# Mutations at a modelled nanobody interface with a prokaryotic metallothionein

The starting design is a 124-residue nanobody (VHH) that sits against a helical stretch and neighbouring strand of its target, a bacterial metallothionein (possibly a single domain of it). All structures and binding outcomes here are computed, and none comes from an assay.

Target sequence: MARCEVCHKVDDERAFEVVMNASRHTFDTFQCAIDALAPVCETCGSRIVGHGVREENHLYCGAHCALLKNAAILARFID

Starting design: QVQLVESGGGLVQAGDSLRVSCAGSGFESDDVLMGWFRQAPGKEREFVASIFGPDYINYADSVRGRFTISRDNAESMMYLQMNSLKPEDTAVYYCAAKVVERTSGGEETLKEYWGQGTQVTVSS

Structure prediction before any mutation:
Amino acid sequence: MARCEVCHKVDDERAFEVVMNASRHTFDTFQCAIDALAPVCETCGSRIVGHGVREENHLYCGAHCALLKNAAILARFID
Amino acid sequence: QVQLVESGGGLVQAGDSLRVSCAGSGFESDDVLMGWFRQAPGKEREFVASIFGPDYINYADSVRGRFTISRDNAESMMYLQMNSLKPEDTAVYYCAAKVVERTSGGEETLKEYWGQGTQVTVSS
Repeated sequence: MARCEVCHKVDDERAFEVVMNASRHTFDTFQCAIDALAPVCETCGSRIVGHGVREENHLYCGAHCALLKNAAILARFID
Repeated sequence: QVQLVESGGGLVQAGDSLRVSCAGSGFESDDVLMGWFRQAPGKEREFVASIFGPDYINYADSVRGRFTISRDNAESMMYLQMNSLKPEDTAVYYCAAKVVERTSGGEETLKEYWGQGTQVTVSS
């Protein structure tokens, strides 16, 4: 029986597994997987679906959020 | 290819005003964080001012109230208006920009570019 770890529904026909960081996760919808596993934009708090904008250990949903956060943190210009 | 070129530096007397300019090319004028840094002889490069759109402007405490940063997107220019100049403002002034660029793998990252600098000298 495949039980979604987010909504707790059992759906043997549509359930799927995601293996991430050596952990196994079961979901019945992609929205549940996104809600559980997708990274969060450091500026706006939205879930990031796709590549996003990466800066070292920081991840943003897009260019505006990445640059806005950088404008607020002046020390990033000293590098 | 991103290029930043500063101009407008020179020798002025304490109390004078001077405007330095930065011409930018090789990037879209939208979604770019730009700023000014300066480096005096024997000192570390220090932040002066930054601008991201009309709402996000920052200044170092040492220049707040005397310097004004602005942008002209139509001409791809950034300016630093420096009023009430002091000998302590003597430095090479650098234009800098952070832009988002796409990698070969399709991922987007922040890239940082610098100009060559323009000398500002303030005599007493």

Residues are numbered sequentially along each chain, without an antibody numbering scheme. The binder's CDR2 lies over target His64, Leu67, Leu68 and Ala71, while its framework residues Phe37 and Phe47 cover target Leu74, Phe77 and Ile78. CDR3 reaches the target strand at Val53, Arg54 and Glu55. Each mutant alters the binder and is compared with the parent, the best design so far, which is replaced only by a better one.

## 1. F52N

In this model, F52N appears to leave binding about the same. In CDR2, Phe52 rests on target His64, Leu67, Leu68 and Ala71, whereas the small, polar Asn52 only grazes the two leucines. The contacts do not explain why this loss costs so little.

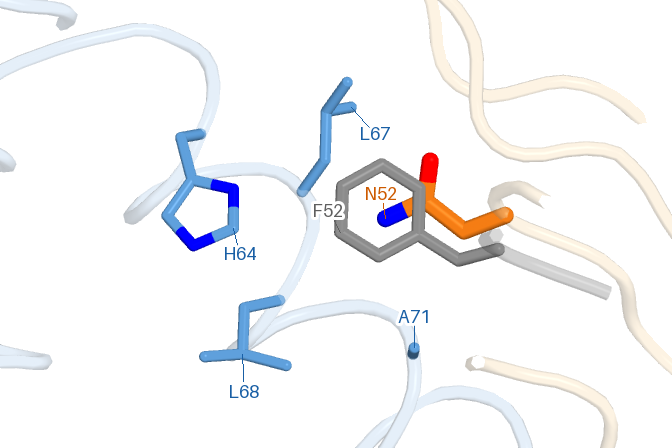
F52N beside target His64, Leu67, Leu68 and Ala71, with the old side chain gray, the new one orange and target residues blue. Each close-up shows one of several predicted models, with close polar atoms joined by dashes; the text counts only contacts that most of the models share.

## 2. V32I

With V32I, predicted binding stays put. Both Val32 and Ile32 in CDR1 merely brush target Leu67, so the extra carbon seems to find little to pack against.

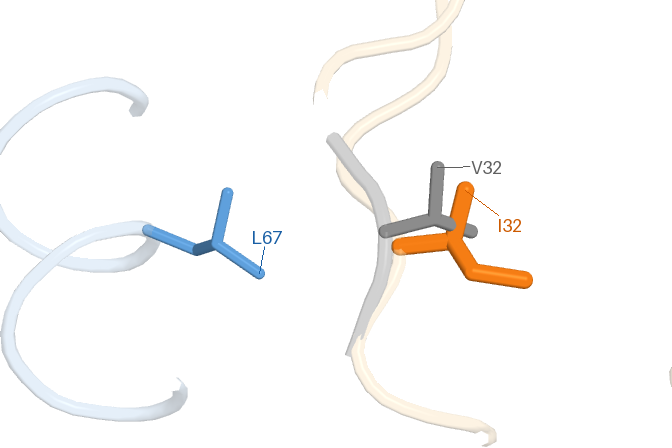
V32I beside target Leu67.

## 3. F52L

When F52L is introduced into the parent, computed binding holds steady. Leu52 keeps the hydrophobic contact with target Leu67 and Leu68 but gives up His64 and Ala71. As with asparagine, the phenyl ring appears dispensable.

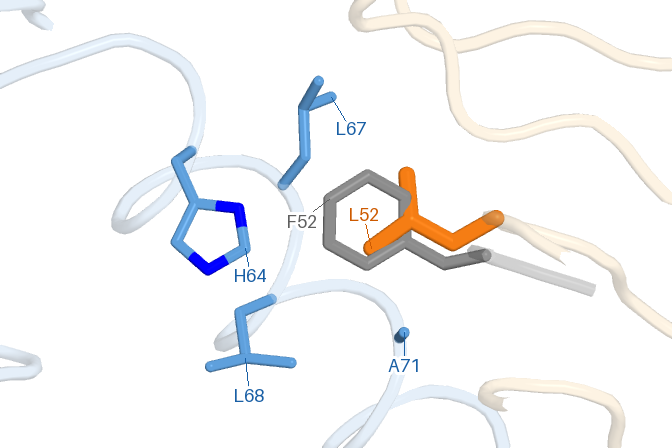
F52L with target His64, Leu67, Leu68 and Ala71.

## 4. K98V

The K98V mutant is predicted to bind no differently. Lys98 in CDR3 forms a salt bridge with target Glu55, hydrogen-bonds to Asn70 and the Arg76 backbone, and lies against Phe77. Val98 loses the polar bonds and packs on target Leu67 and Phe77. Hydrophobic burial may offset bonds that carry a desolvation cost.

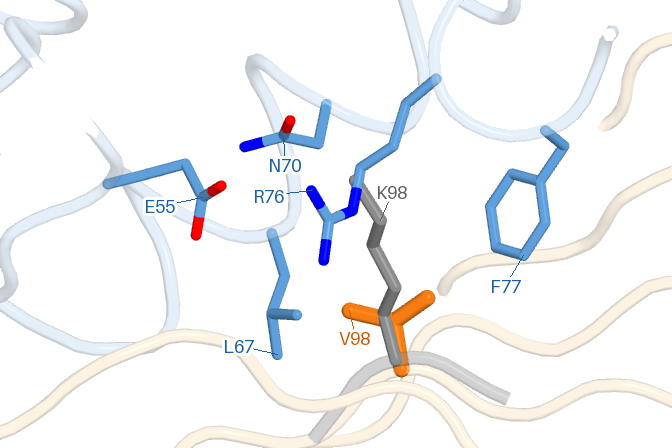
K98V with target Glu55, Leu67, Asn70, Arg76 and Phe77.

## 5. L110N

L110N appears to make the modelled binding worse. Leu110 in CDR3 lies against target Glu55, Ala66 and Leu67, between strand and helix. The mutant has no reliable docked structure, but a polar amide plausibly suits this partly nonpolar site less well than leucine.

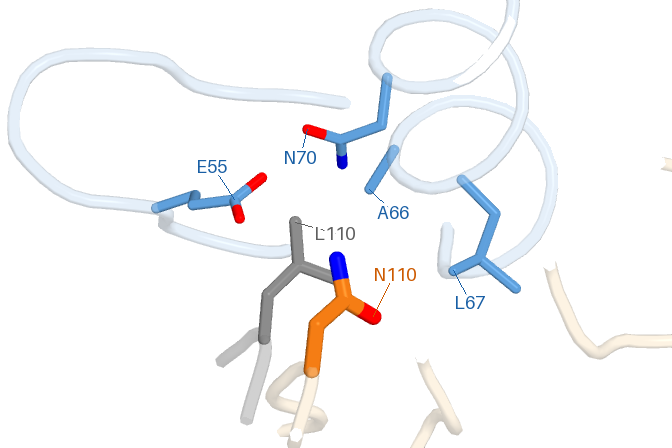
L110N near target Glu55, Ala66, Leu67 and Asn70.

## 6. Y56I

Y56I leaves predicted binding essentially unchanged. Ile56 in CDR2 leans on target Leu68 as Tyr56 does, suggesting that this contact needs neither a ring nor a hydroxyl.

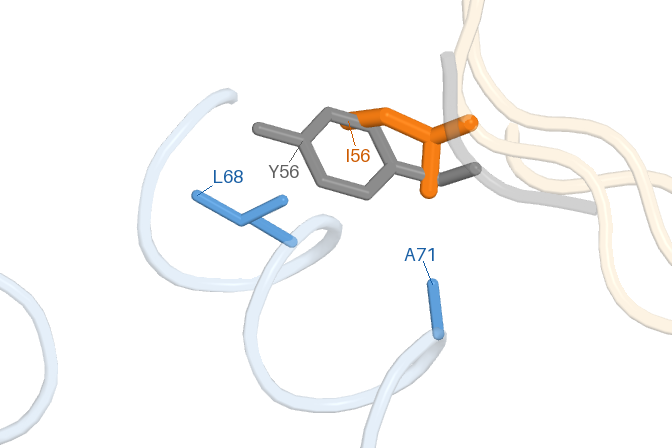
Y56I with target Leu68 and Ala71.

## 7. F52W

When F52W enters the parent, predicted binding improves, and the mutation is carried forward. Trp52 meets the same target residues as Phe52: His64, Leu67, Leu68 and Ala71. Its broader indole may cover this helical face more fully, although the tolerance of smaller residues argues against a simple size trend.

In the new parent, binder Leu110 leaves target Ala66 and Leu67, stays on Glu55 and shares a backbone hydrogen bond with Arg54. Binder Glu107 now rests on target His51.

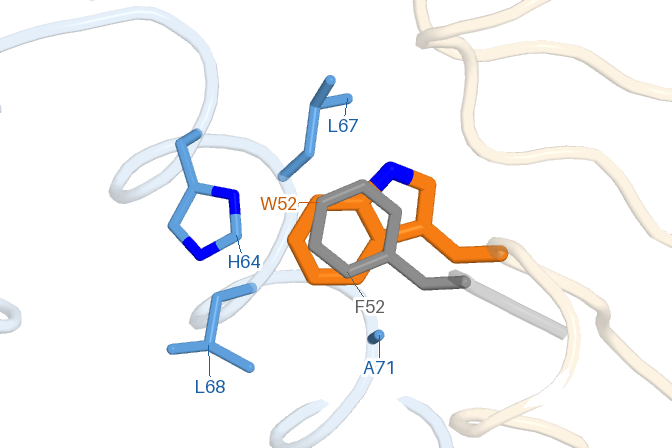
F52W with target His64, Leu67, Leu68 and Ala71.

## 8. K98Y/G106S

For K98Y/G106S, the interface is predicted to bind worse. Tyr98 forfeits the lysine's bonds to target Glu55 and Asn70 and only skims Leu67 and Leu74. Ser106 turns a glancing contact with target His51 into a hydrogen bond, while binder Asn58 loses its bond to the target Ala71 backbone. Unlike valine, tyrosine may fail to replace the lost bonds with packing, but either mutation could be responsible.

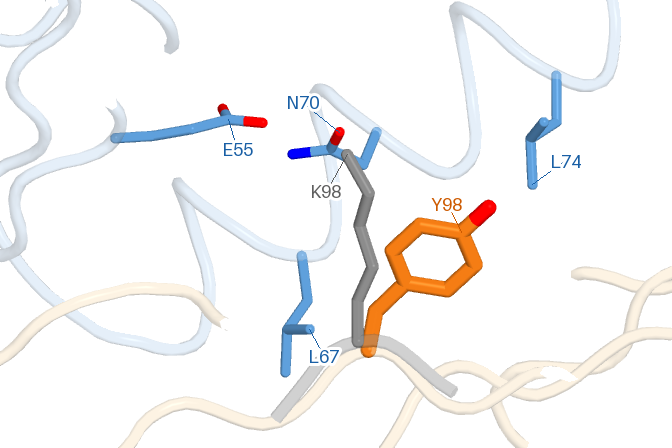
K98Y with target Glu55, Leu67, Asn70 and Leu74.

## 9. Y56R/N58Y

In this model, Y56R/N58Y binds no better or worse. Arg56 retains target Leu68 but drops the tyrosine's contact with Ala71. Tyr58 trades the asparagine's hydrogen bond to the target Ala71 backbone for packing on Ala71, Ala75 and Ile78. These gains and losses in CDR2 may cancel.

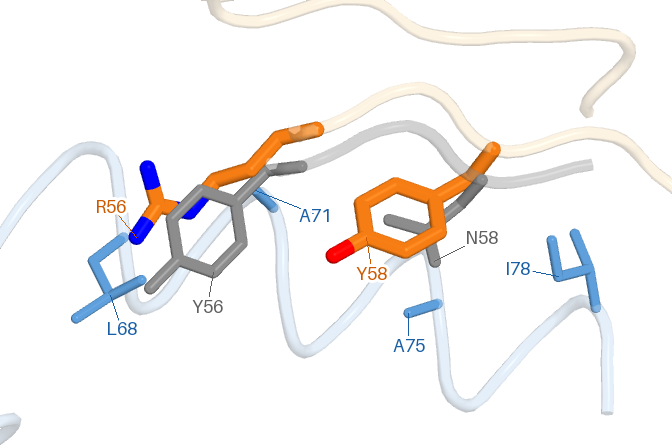
N58Y and Y56R with target Leu68, Ala71, Ala75 and Ile78.

## 10. L33M/E107D

With L33M/E107D, predicted binding goes down. Met33 in CDR1 keeps the leucine's contacts with target Asn70 and Ala71 and adds Phe77. The shorter Asp107 hydrogen-bonds to target His51 instead of packing against it. These contacts do not account for the decline, and neither mutation can be singled out.

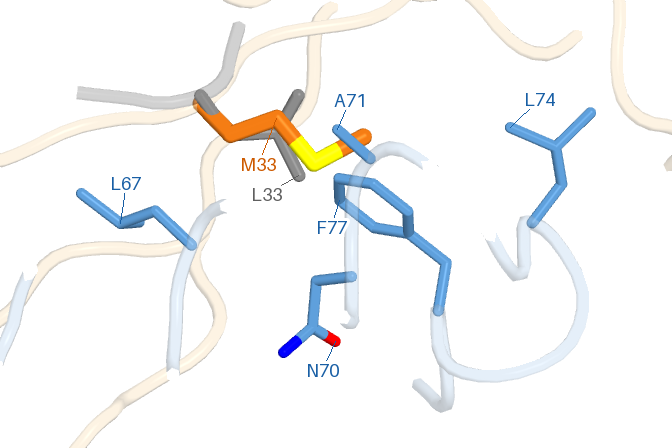
L33M with target Leu67, Asn70, Ala71, Leu74 and Phe77.

## 11. W52L/E107T

When W52L/E107T is introduced, computed binding declines. Leu52 holds target Leu67 and Leu68 but loses His64 and Ala71, and Thr107 scarcely reaches target His51. The hydrogen bond from binder Asn58 also disappears. Earlier mutants favor tryptophan over leucine at 52, so that reversal probably contributes, while the threonine's share is unknown.

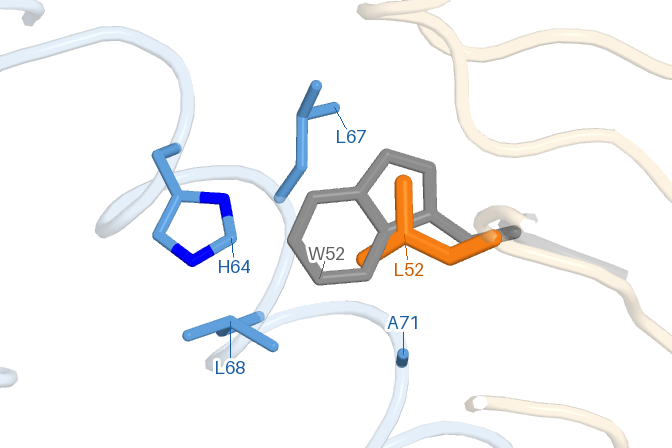
W52L with target His64, Leu67, Leu68 and Ala71.

## 12. V100K

The V100K mutant is predicted to bind far worse. Val100 in CDR3 nestles against target Val53 and Ala63, and with lysine there the model finds no convincing binding arrangement. A long, charged side chain probably cannot be accommodated in this small nonpolar site.

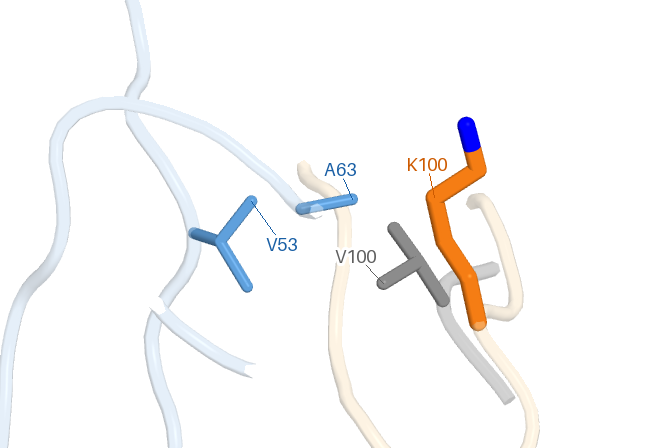
V100K near target Val53 and Ala63.

## 13. D31N/L110D

In this model, D31N/L110D binds far worse, and its placement on the target is uncertain. In the parent, Asp31 of CDR1 only grazes target Leu67, whereas Leu110 adjoins the target strand at Arg54 and Glu55. An aspartate there could repel Glu55 and remove hydrophobic packing, though this pair alone cannot separate the two mutations.

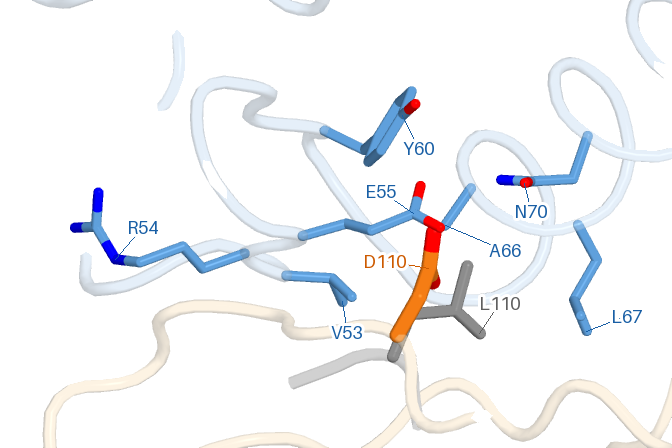
L110D, laid onto the earlier design's pose, with target Val53, Arg54, Glu55, Tyr60, Ala66, Leu67 and Asn70.

## 14. L110F

With L110F, predicted binding drops sharply, and no dependable pose emerges. Phenylalanine preserves hydrophobicity but is bulkier and more rigid, and may disturb the backbone pairing with target Arg54. Taken with the asparagine and aspartate mutants, this suggests that the site beside target Glu55 selects for both leucine's shape and its nonpolar character.

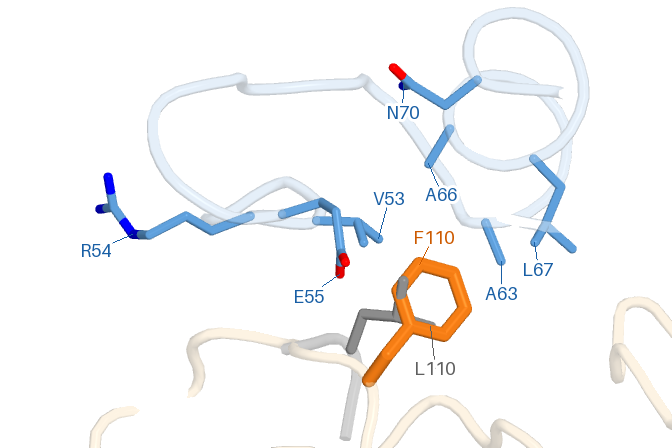
L110F near target Val53, Arg54, Glu55, Ala63, Ala66, Leu67 and Asn70.

## 15. D31N

When D31N is introduced alone, predicted binding holds steady. Asn31 lightly touches target Ala63 and Leu67, remaining as peripheral as the aspartate. This points to L110D as the main cause of the loss in mutant 13.

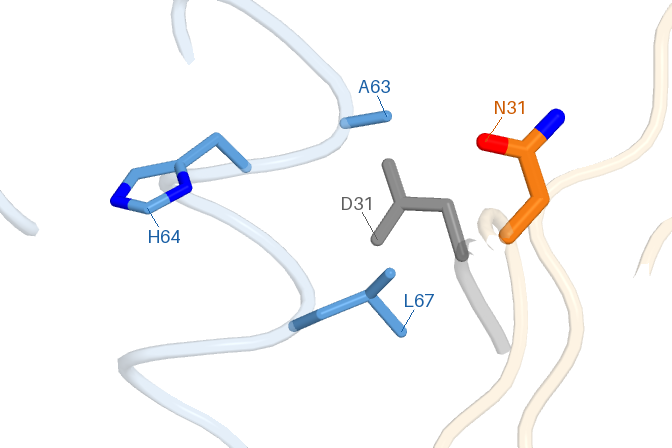
D31N with target Ala63, His64 and Leu67.

## 16. E107Q

For E107Q, the modelled interface binds no differently. Gln107 keeps the glutamate's contact with target His51, packs on Arg54 and hydrogen-bonds to the backbone of His51 and Gly52. The negative charge seems unnecessary, and the new bonds may merely replace bonds to water.

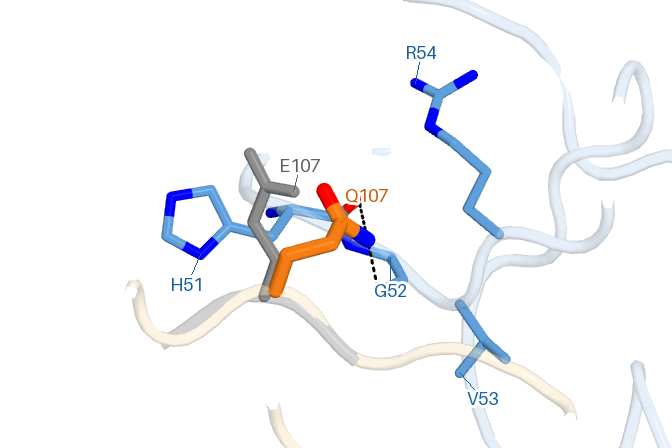
E107Q with target His51, Gly52, Val53 and Arg54.

## 17. E107Y/E112K

In this model, E107Y/E112K binds better, and both mutations are carried forward. Tyr107 lies on target Gly52, Arg54 and Leu59 rather than His51, offering a flat ring to that surface. Glu112 has no persistent target contact, whereas Lys112 packs on target Phe77 and hydrogen-bonds to the backbone of Phe77 and Ile78. A positive charge should suit carbonyls at the end of a helix.

Binder Phe47 and Ser50 also gain contact with target Phe77, and binder Tyr56 with target Ala72. The improvement belongs to the pair, since neither mutation is tested alone.

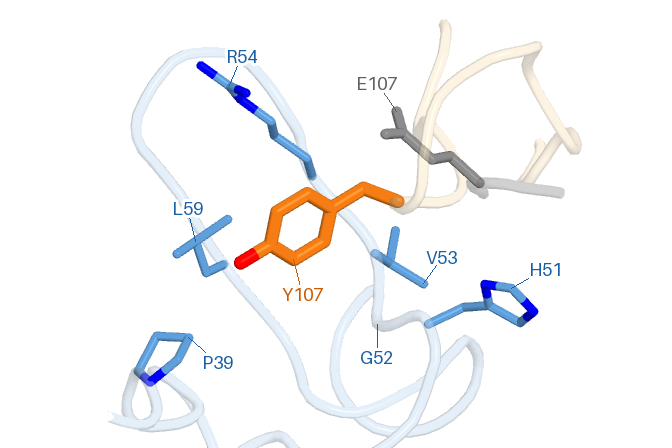
E107Y with target Pro39, His51, Gly52, Val53, Arg54 and Leu59.

## 18. V99I

With V99I, predicted binding stays where it is. Neither side chain at this CDR3 position makes lasting contact with the target, which probably explains the lack of effect.

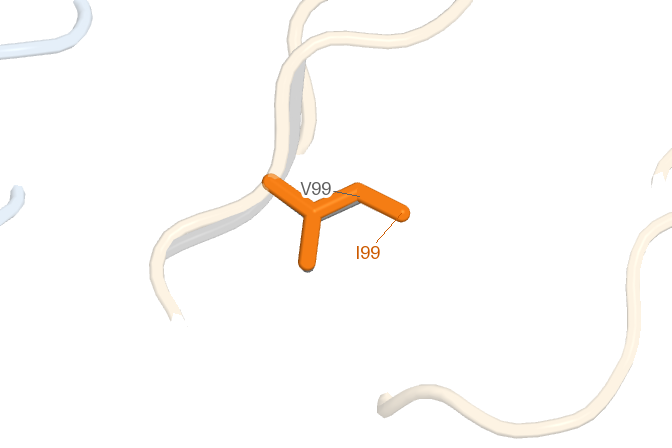
V99I, with no target residue close enough to be drawn.

## 19. E108H

When E108H is introduced into the parent, predicted binding improves, and the mutation is kept. His108 preserves the glutamate's backbone hydrogen bonds with target Gly52 and Arg54 and its packing on Val53, and adds contact with His51. An uncharged ring may sit there more easily than a carboxylate. The gain comes despite binder Val100 leaving target Val53 and binder Lys112 losing its packing on target Phe77.

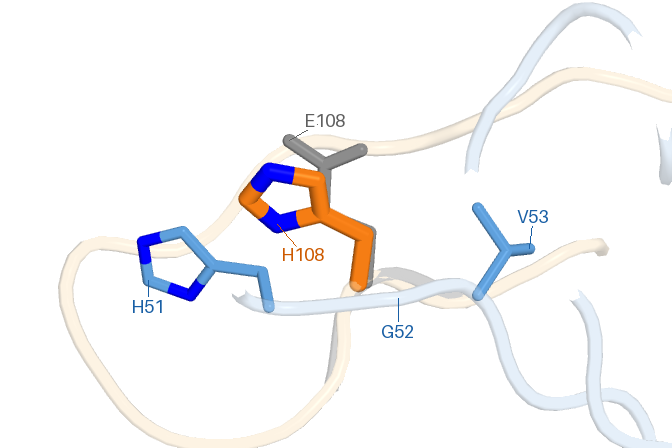
E108H with target His51, Gly52 and Val53.

## The final design and what the target favors

The best design carries F52W/E107Y/E108H/E112K. It is predicted to bind far better than the starting design, with moderate confidence in the modelled interface.

Final design: QVQLVESGGGLVQAGDSLRVSCAGSGFESDDVLMGWFRQAPGKEREFVASIWGPDYINYADSVRGRFTISRDNAESMMYLQMNSLKPEDTAVYYCAAKVVERTSGGYHTLKKYWGQGTQVTVSS

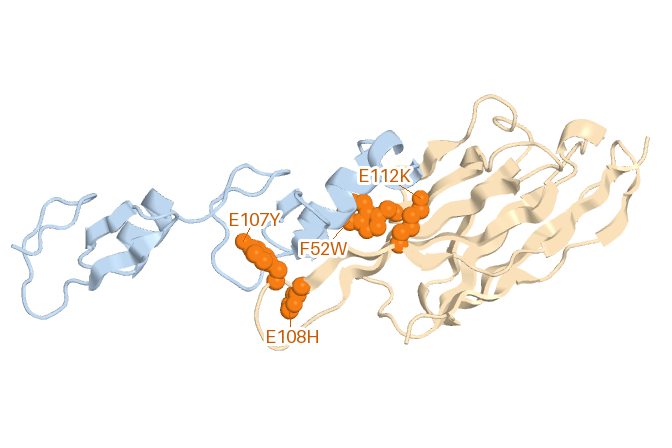
The final complex, with the target pale blue, the binder pale orange and side chains that differ from the start as orange spheres.

On the target's helical face, the predictions favor tryptophan at binder position 52, spanning His64, Leu67, Leu68 and Ala71. Binder Leu33, Phe37 and Phe47 supply hydrophobic cover around target Phe77, although the two phenylalanines are never varied. Binder Lys98 bridges to target Glu55 and Asn70, but valine performs similarly in the starting design. Binder positions 31, 32, 56 and 99 tolerate the substitutions tried.

Along the target strand, the predictions favor backbone pairing through binder positions 108 and 110, with histidine at 108, leucine at 110 and the small, nonpolar valine at 100 nearby. They also favor Tyr107 against target Arg54 and Leu59 in combination with Lys112 at the helix end. The clearest changes to avoid are lysine at 100 and polar, acidic or bulky aromatic replacements at 110. Added hydrogen bonds alone do not reliably improve predicted binding.